Biochemist: The target is a four-helix bundle protein from Persicimonas caeni: MRYKRKYTRPHENWVIWKLAMTLCGLTYRITKQIPRDEMWGLQSQMRRAAVSIPSYIAEGAAKGTSRQLRKFLYDSRASLSELETQLKICDDIGFIHAKDIDSAYRVIDNLSPALQAFITSVEGQIKT

The starting binder is a nanobody: EVQLVESGGGLVQAGGSLRLSCVASGIDISGDLMAWYRQPPGNERDWVATIYDGETFYADSVKGRFTVSRDNAKNTLYLQMNSLEPEDTATYYCWDLEEDIWGQGTLVTVSS

In silico complex, binder last:
Amino acid sequence: MRYKRKYTRPHENWVIWKLAMTLCGLTYRITKQIPRDEMWGLQSQMRRAAVSIPSYIAEGAAKGTSRQLRKFLYDSRASLSELETQLKICDDIGFIHAKDIDSAYRVIDNLSPALQAFITSVEGQIKT
Amino acid sequence: EVQLVESGGGLVQAGGSLRLSCVASGIDISGDLMAWYRQPPGNERDWVATIYDGETFYADSVKGRFTVSRDNAKNTLYLQMNSLEPEDTATYYCWDLEEDIWGQGTLVTVSS
């Protein structure tokens, strides 16, 4: 039986956070295929980018204004773009099997437009 | 056995409408993140729309024309497609994130 937390944060109900957490877990699993020589290189960089995506969402959600939330959502989007590029590199080099690259892109297909829609909504709340 | 089965595809004139269904069996899709994809002839599978916990998101090419919805009592995902264009011609697939499974697809052909 898993320990049940007393409180859940509002961002834990957001589709962008759920997708980002899924992508993070998937990235850790598939980057095990990367050669050991890259443990402190590409593997480490990809895992850091993957962790940053949901982390920036959570940090932005904890801030007190829509302007601060937008800032961290931009940082999350930038980390997603970085990870997309790193997945392309792994695909081109052949470090990760094509089916696993495809699985990551399926999650990104859903995350990227959801994140953009969320940013657009937040931007609407800021503009006067 | 966990299955998704799409239906409702067919031939339709440009400007017409279709409603696609994706019936799930072997799982309860209530609350799952689910998506519609489409594969145009000779092309890659493209994302169309996503539904999760009452929120919906759409590809720019279908926004305002397509509506994704879910009927939990029937364990069914829907895609209402309006103002169809020849570029919407594709095989449409539903996808469930939690199980990472696809349906077999349903063909939509939009004639000009």

Structural biologist: Every structure and change in binding discussed here comes from prediction, not measurement.

Biochemist: Numbering sequentially along each chain, what does L33V in the binder's CDR1 do?

Structural biologist: It is predicted to boost binding greatly, and this mutant becomes the incumbent. L33 rests against target L19, whereas the shorter valine only grazes target V15 and L19. Meanwhile, binder L97 gains contact with target T22. Trimming the side chain may let neighboring loops settle better, though the contacts hardly explain so large a gain.

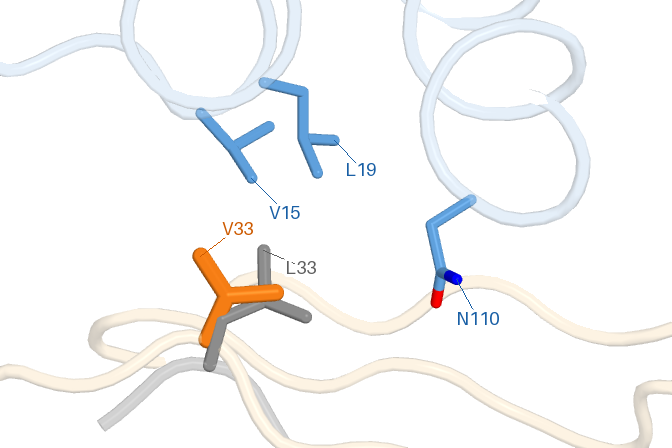
L33V beside target V15, L19 and N110, with the old side chain gray, the new one orange and target residues blue. Dashes in these pictures mark polar contacts in a single prediction; the text counts only contacts that most of the models share.

Biochemist: With V33 in place, what about Y52G and F57W in CDR2?

Structural biologist: The pair is strongly disfavored by the calculation. Y52 lies against target V15 and K18, while glycine scarcely reaches V15. F57 covers target V15, A114 and A117, and tryptophan loses A117 despite its size. Farther away, binder Y37 loses its hydrogen bond to target D109, binder W95 and D100 let go of target R106, and binder E44 approaches the like-charged target D102. The whole interface seems to shift, and either substitution could be responsible.

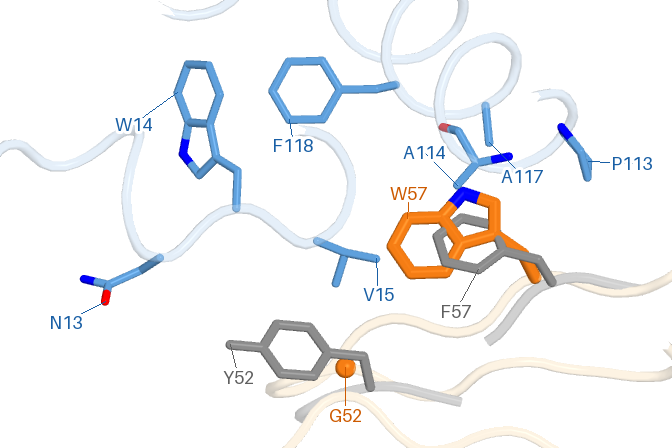
F57W and Y52G near target V15, A114 and A117.

Biochemist: How does E55K in CDR2 fare with L97A in CDR3?

Structural biologist: This mutant is predicted to be very harmful. In the incumbent, E55 touches target V15, and L97 sits against target L19 and T22. The mutant has no reliable placement, so its contacts are unknown. Reversing a charge or shrinking a hydrophobic side chain could each be costly.

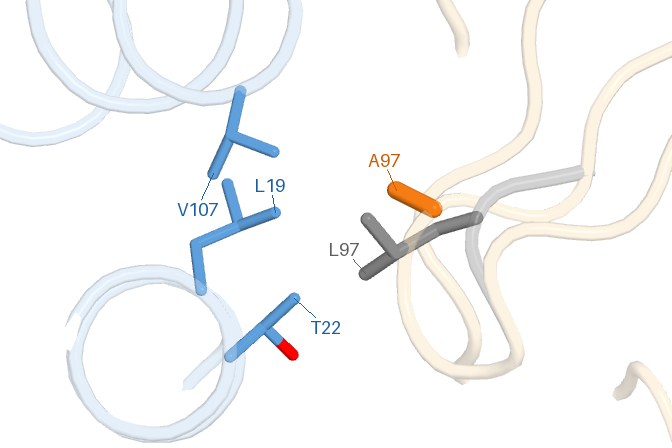
L97A with target L19, T22 and V107.

Biochemist: And E98N alone, in CDR3?

Structural biologist: It is computed to be highly unfavorable, leaving the binding orientation uncertain. E98 has no consistent target contact in the incumbent, so there is no direct explanation. It does form a salt bridge with target K18 in the starting design, which hints that its negative charge matters.

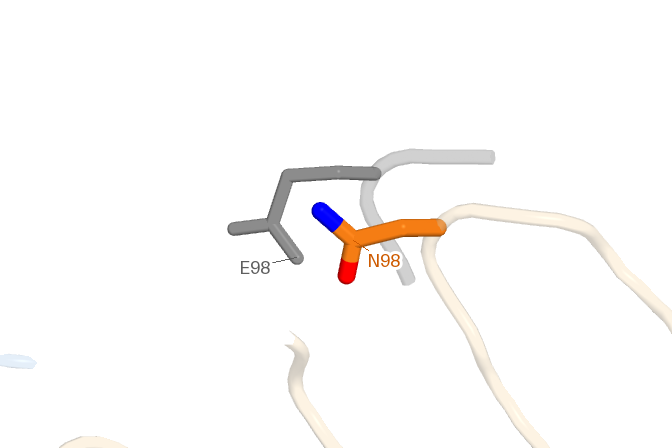
E98N, with no target residue near enough to be drawn.

Biochemist: What happens with E55L, F57H and L97F together?

Structural biologist: They are predicted to diminish binding sharply, and no trustworthy complex emerges. Histidine puts a more polar ring where F57 meets the nonpolar target V15, A114 and A117. Leucine removes the charge beside target V15, and phenylalanine adds bulk by target L19 and T22. Their effects cannot be separated.

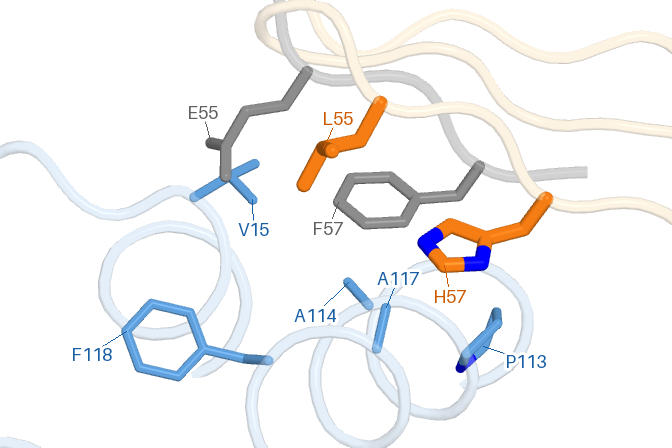
F57H and E55L near target V15, A114 and A117.

Biochemist: Suppose E55K is paired with F57I.

Structural biologist: That is heavily disfavored by the calculation, with no dependable docking. Isoleucine is hydrophobic, but its branched shape may not replace a flat ring across target V15, A114 and A117. The lysine beside target V15 is also suspect, although it has appeared only alongside other substitutions.

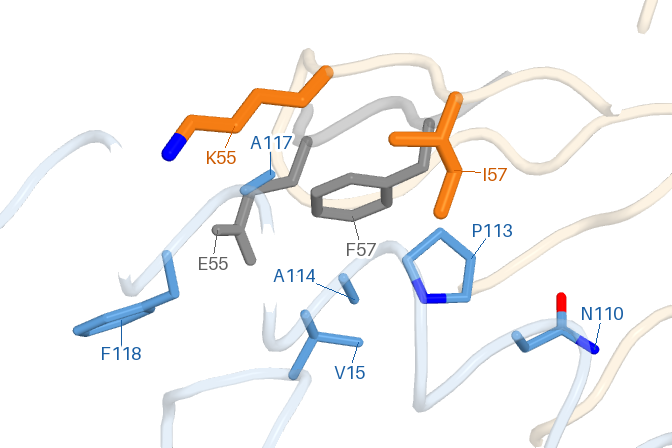
F57I and E55K with target V15, A114 and A117.

Biochemist: What about A35L in CDR1 with Y52L?

Structural biologist: The combination is computed to be very unfavorable, and its position on the target is unresolved. A35 just brushes target N110, so leucine might crowd that polar residue. Y52L also removes the ring lying against target V15 and K18.

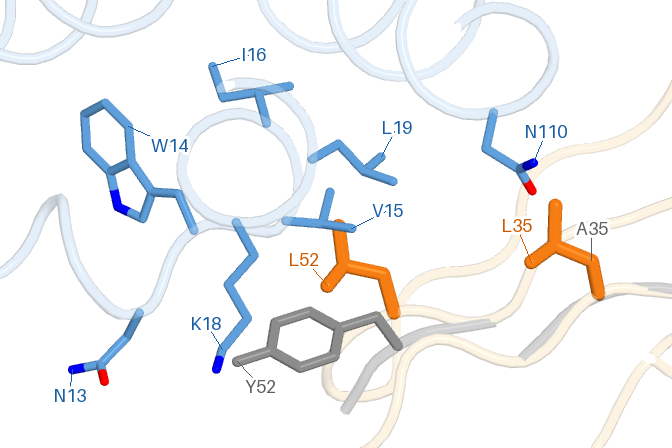
Y52L and A35L laid onto the earlier design's pose, near target V15, K18 and N110.

Biochemist: What does L97Q do by itself?

Structural biologist: It is predicted to be severely harmful. Glutamine is roughly leucine's size, but brings a polar amide to the spot facing target L19 and T22. The mutant cannot be placed with confidence, yet as a single substitution it suggests that position 97 needs hydrophobic packing.

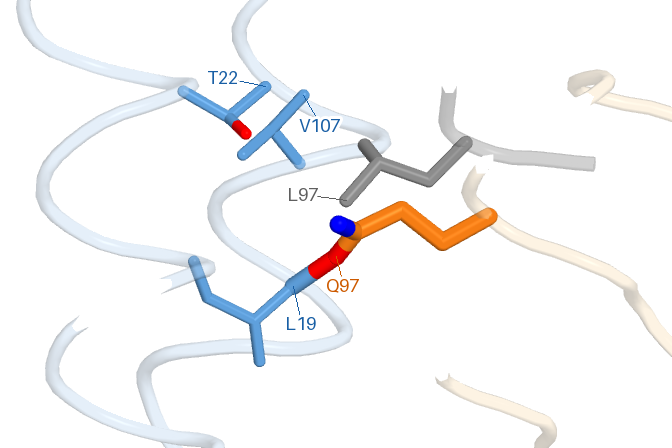
L97Q beside target L19, T22 and V107.

Biochemist: And Y52F, E55T and L97F?

Structural biologist: The calculation strongly disfavors them and finds no convincing arrangement. The ring against target V15 and K18 loses its hydroxyl, the glutamate by V15 becomes short and neutral, and the leucine against target L19 and T22 becomes aromatic. Both mutants with L97F fare badly, but neither isolates it. The incumbent still carries only L33V.

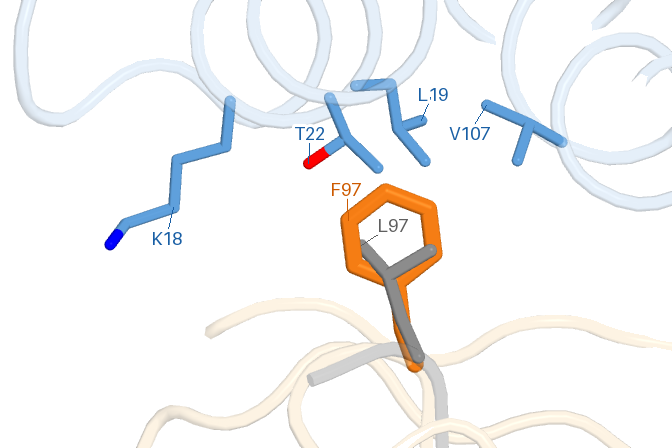
L97F laid onto the earlier design's pose, with target K18, L19, T22 and V107.

Biochemist: How about A35S, T50L and W95Y, one in each CDR?

Structural biologist: Together they are predicted to be helpful, and all three enter the incumbent. S35 hydrogen-bonds to target N110, which alanine hardly reaches. L50 gives up threonine's hydrogen bond to N110 but stays against it and extends to target V15. Y95 keeps tryptophan's contact with target R106 and adds a hydrogen bond. Plausibly, serine takes over the polar job while leucine covers more nonpolar surface.

Elsewhere, binder V33, E55 and L97 gain contacts with target L19, W14 and N110, respectively, while binder Y37 loses target R106 and L97 loses target T22.

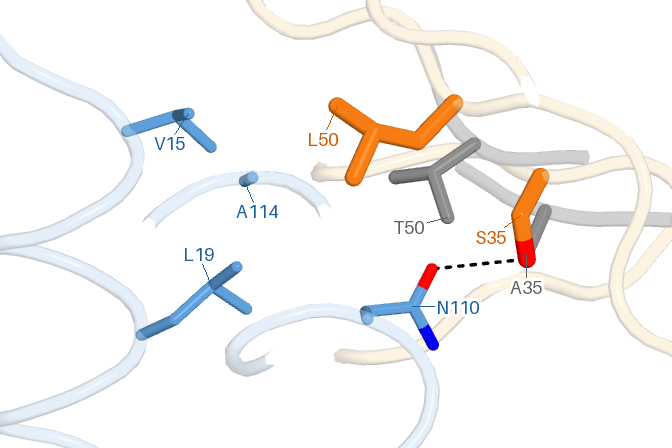
T50L and A35S near target V15, L19 and N110.

Biochemist: From there, what do G31N and S35N in CDR1 do with D100T in CDR3?

Structural biologist: They are predicted to be harmless but no help, so the incumbent stays. Position 31 skims target K18 either way, and N35 preserves the hydrogen bond to target N110. T100 loses the salt bridge to target R106, and binder Y37 and W47 lose hydrogen bonds to N110. New packing of binder Y37 and L97 against R106 may compensate.

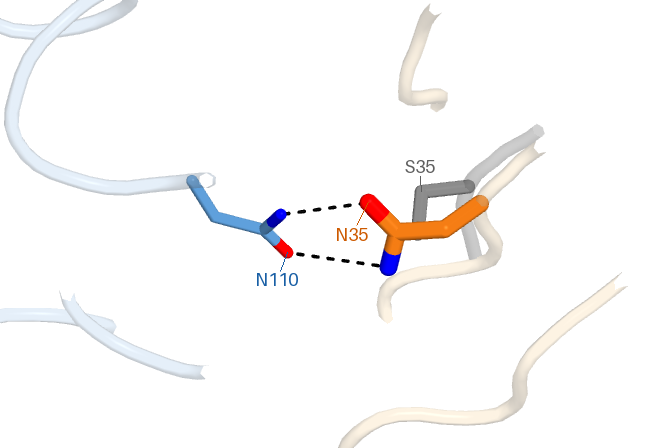
S35N beside target N110.

Biochemist: What if S35N comes with G31L and L97A?

Structural biologist: That mutant is predicted to diminish binding greatly and has no credible bound structure. Leucine adds bulk near target K18, and alanine removes the side chain reaching target L19 and N110. Since S35N is tolerated in the previous mutant and L97Q is harmful alone, L97A is a likely cause, though G31L could contribute.

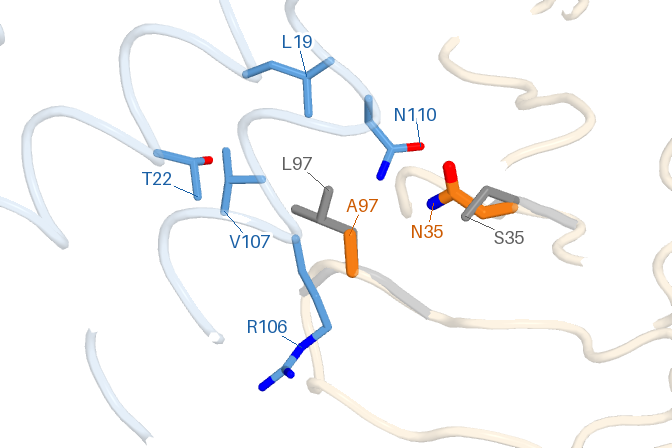
L97A and S35N laid onto the earlier design's pose, near target L19, V107 and N110.

Biochemist: What comes of Y52D with F57Y?

Structural biologist: The pair is computed to be about neutral and is not carried forward. Y57 covers target V15, A114 and A117 just as phenylalanine does. D52 still touches V15 and replaces packing against target K18 with a salt bridge. However, binder E98 loses its own salt bridge to K18, and binder V33 loses contact there too, so the gain and losses may cancel.

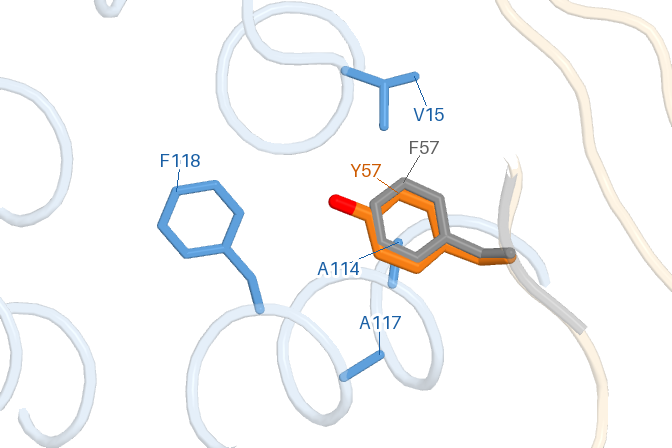
F57Y with target V15, A114, A117 and F118.

Biochemist: And Y52W with E55Q?

Structural biologist: This mutant is favored by the calculation and becomes the incumbent. The larger ring of W52 retains target V15 and K18 and spreads onto N13 and W14. Q55 keeps glutamate's packing against target W14 and V15 and its hydrogen bond to the V15 backbone, then adds one to the backbone of target N13. An amide can donate hydrogen bonds as well as accept them, which may suit this exposed backbone. The credit belongs to the pair.

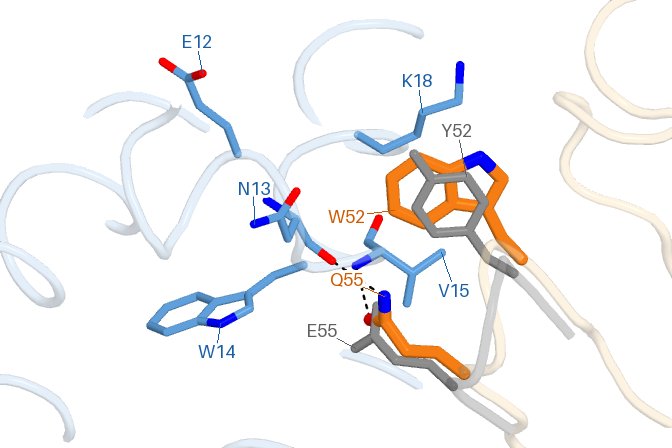
Y52W and E55Q near target N13, W14, V15 and K18.

Biochemist: What does Q55Y do?

Structural biologist: It is predicted to be very harmful. Tyrosine keeps the backbone bond to target N13 and the contacts with W14 and V15, and even reaches target F118. But the bond to the V15 backbone disappears, as does one between binder D100 and target S103. Extra packing apparently cannot make up for those hydrogen bonds.

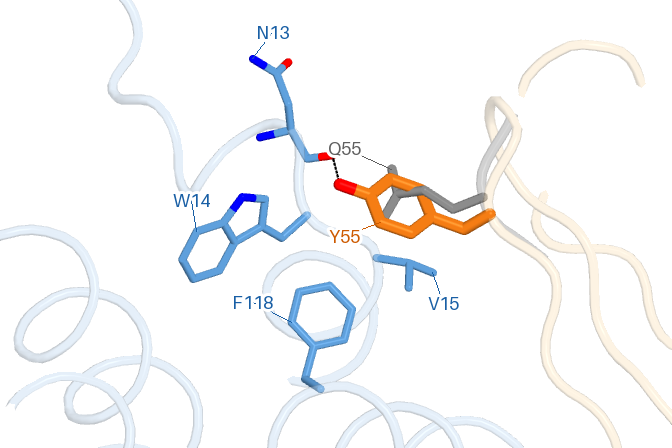
Q55Y beside target N13, W14, V15 and F118.

Biochemist: And F57M?

Structural biologist: Methionine is computed to be highly unfavorable. It still meets target A114 and A117 but loses V15. That suggests the rigid ring is valuable because it spans both helices.

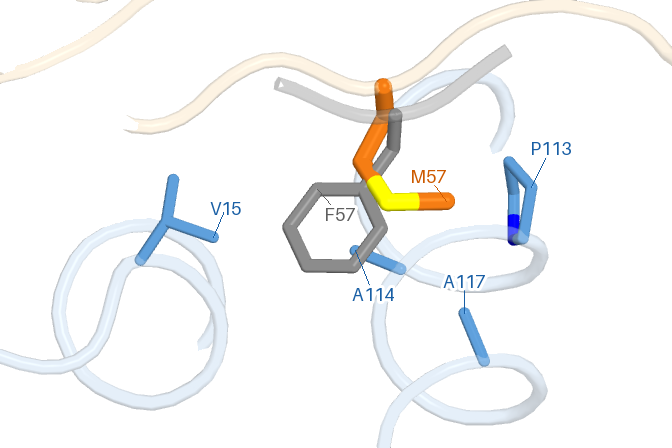
F57M with target V15, P113, A114 and A117.

Biochemist: Which design comes out best overall?

Structural biologist: The incumbent carrying L33V, A35S, T50L, Y52W, E55Q and W95Y is predicted to bind far better than the start, with a confidently modelled interface. Its sequence is: EVQLVESGGGLVQAGGSLRLSCVASGIDISGDVMSWYRQPPGNERDWVALIWDGQTFYADSVKGRFTVSRDNAKNTLYLQMNSLEPEDTATYYCYDLEEDIWGQGTLVTVSS

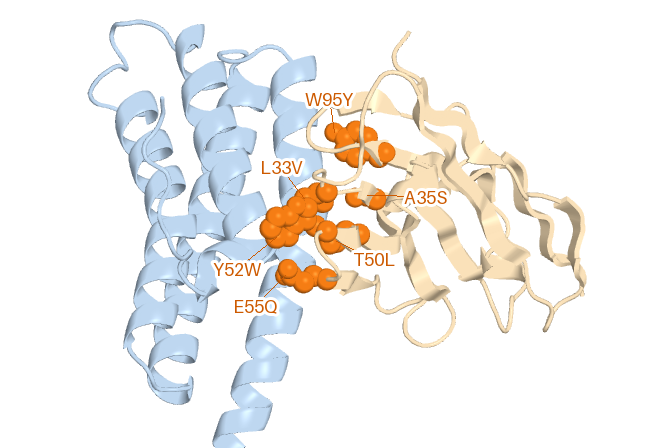
The whole final complex, with the target pale blue, the binder pale orange and side chains that differ from the start as orange spheres.

Biochemist: So what does this target want from a binder?

Structural biologist: The predictions favor a six-membered aromatic ring at binder position 57, spanning target V15, A114 and A117, and leucine at 97, against target L19, V107 and N110. They prefer valine to leucine at 33. Binder W52 and Q55 are favored together, giving broad packing and backbone hydrogen bonds around target N13 to V15. Binder S35, L50 and Y95 are favored as a group, with a small polar side chain and a hydrophobic one at target N110, and a hydrogen-bonding ring at target R106.

The binder's framework aromatics Y37, W47 and W102 cover the target helix from R106 to P113. Acidic binder residues E98 and D100 pair with target K18 and R106, though D100 appears more replaceable.

The calculations argue most clearly against glutamine at 97, asparagine at 98, tyrosine at 55 and methionine at 57. Less certainly, because these come in combinations, they discourage glycine at 52, lysine at 55, leucine at 35, and either shrinking or enlarging L97.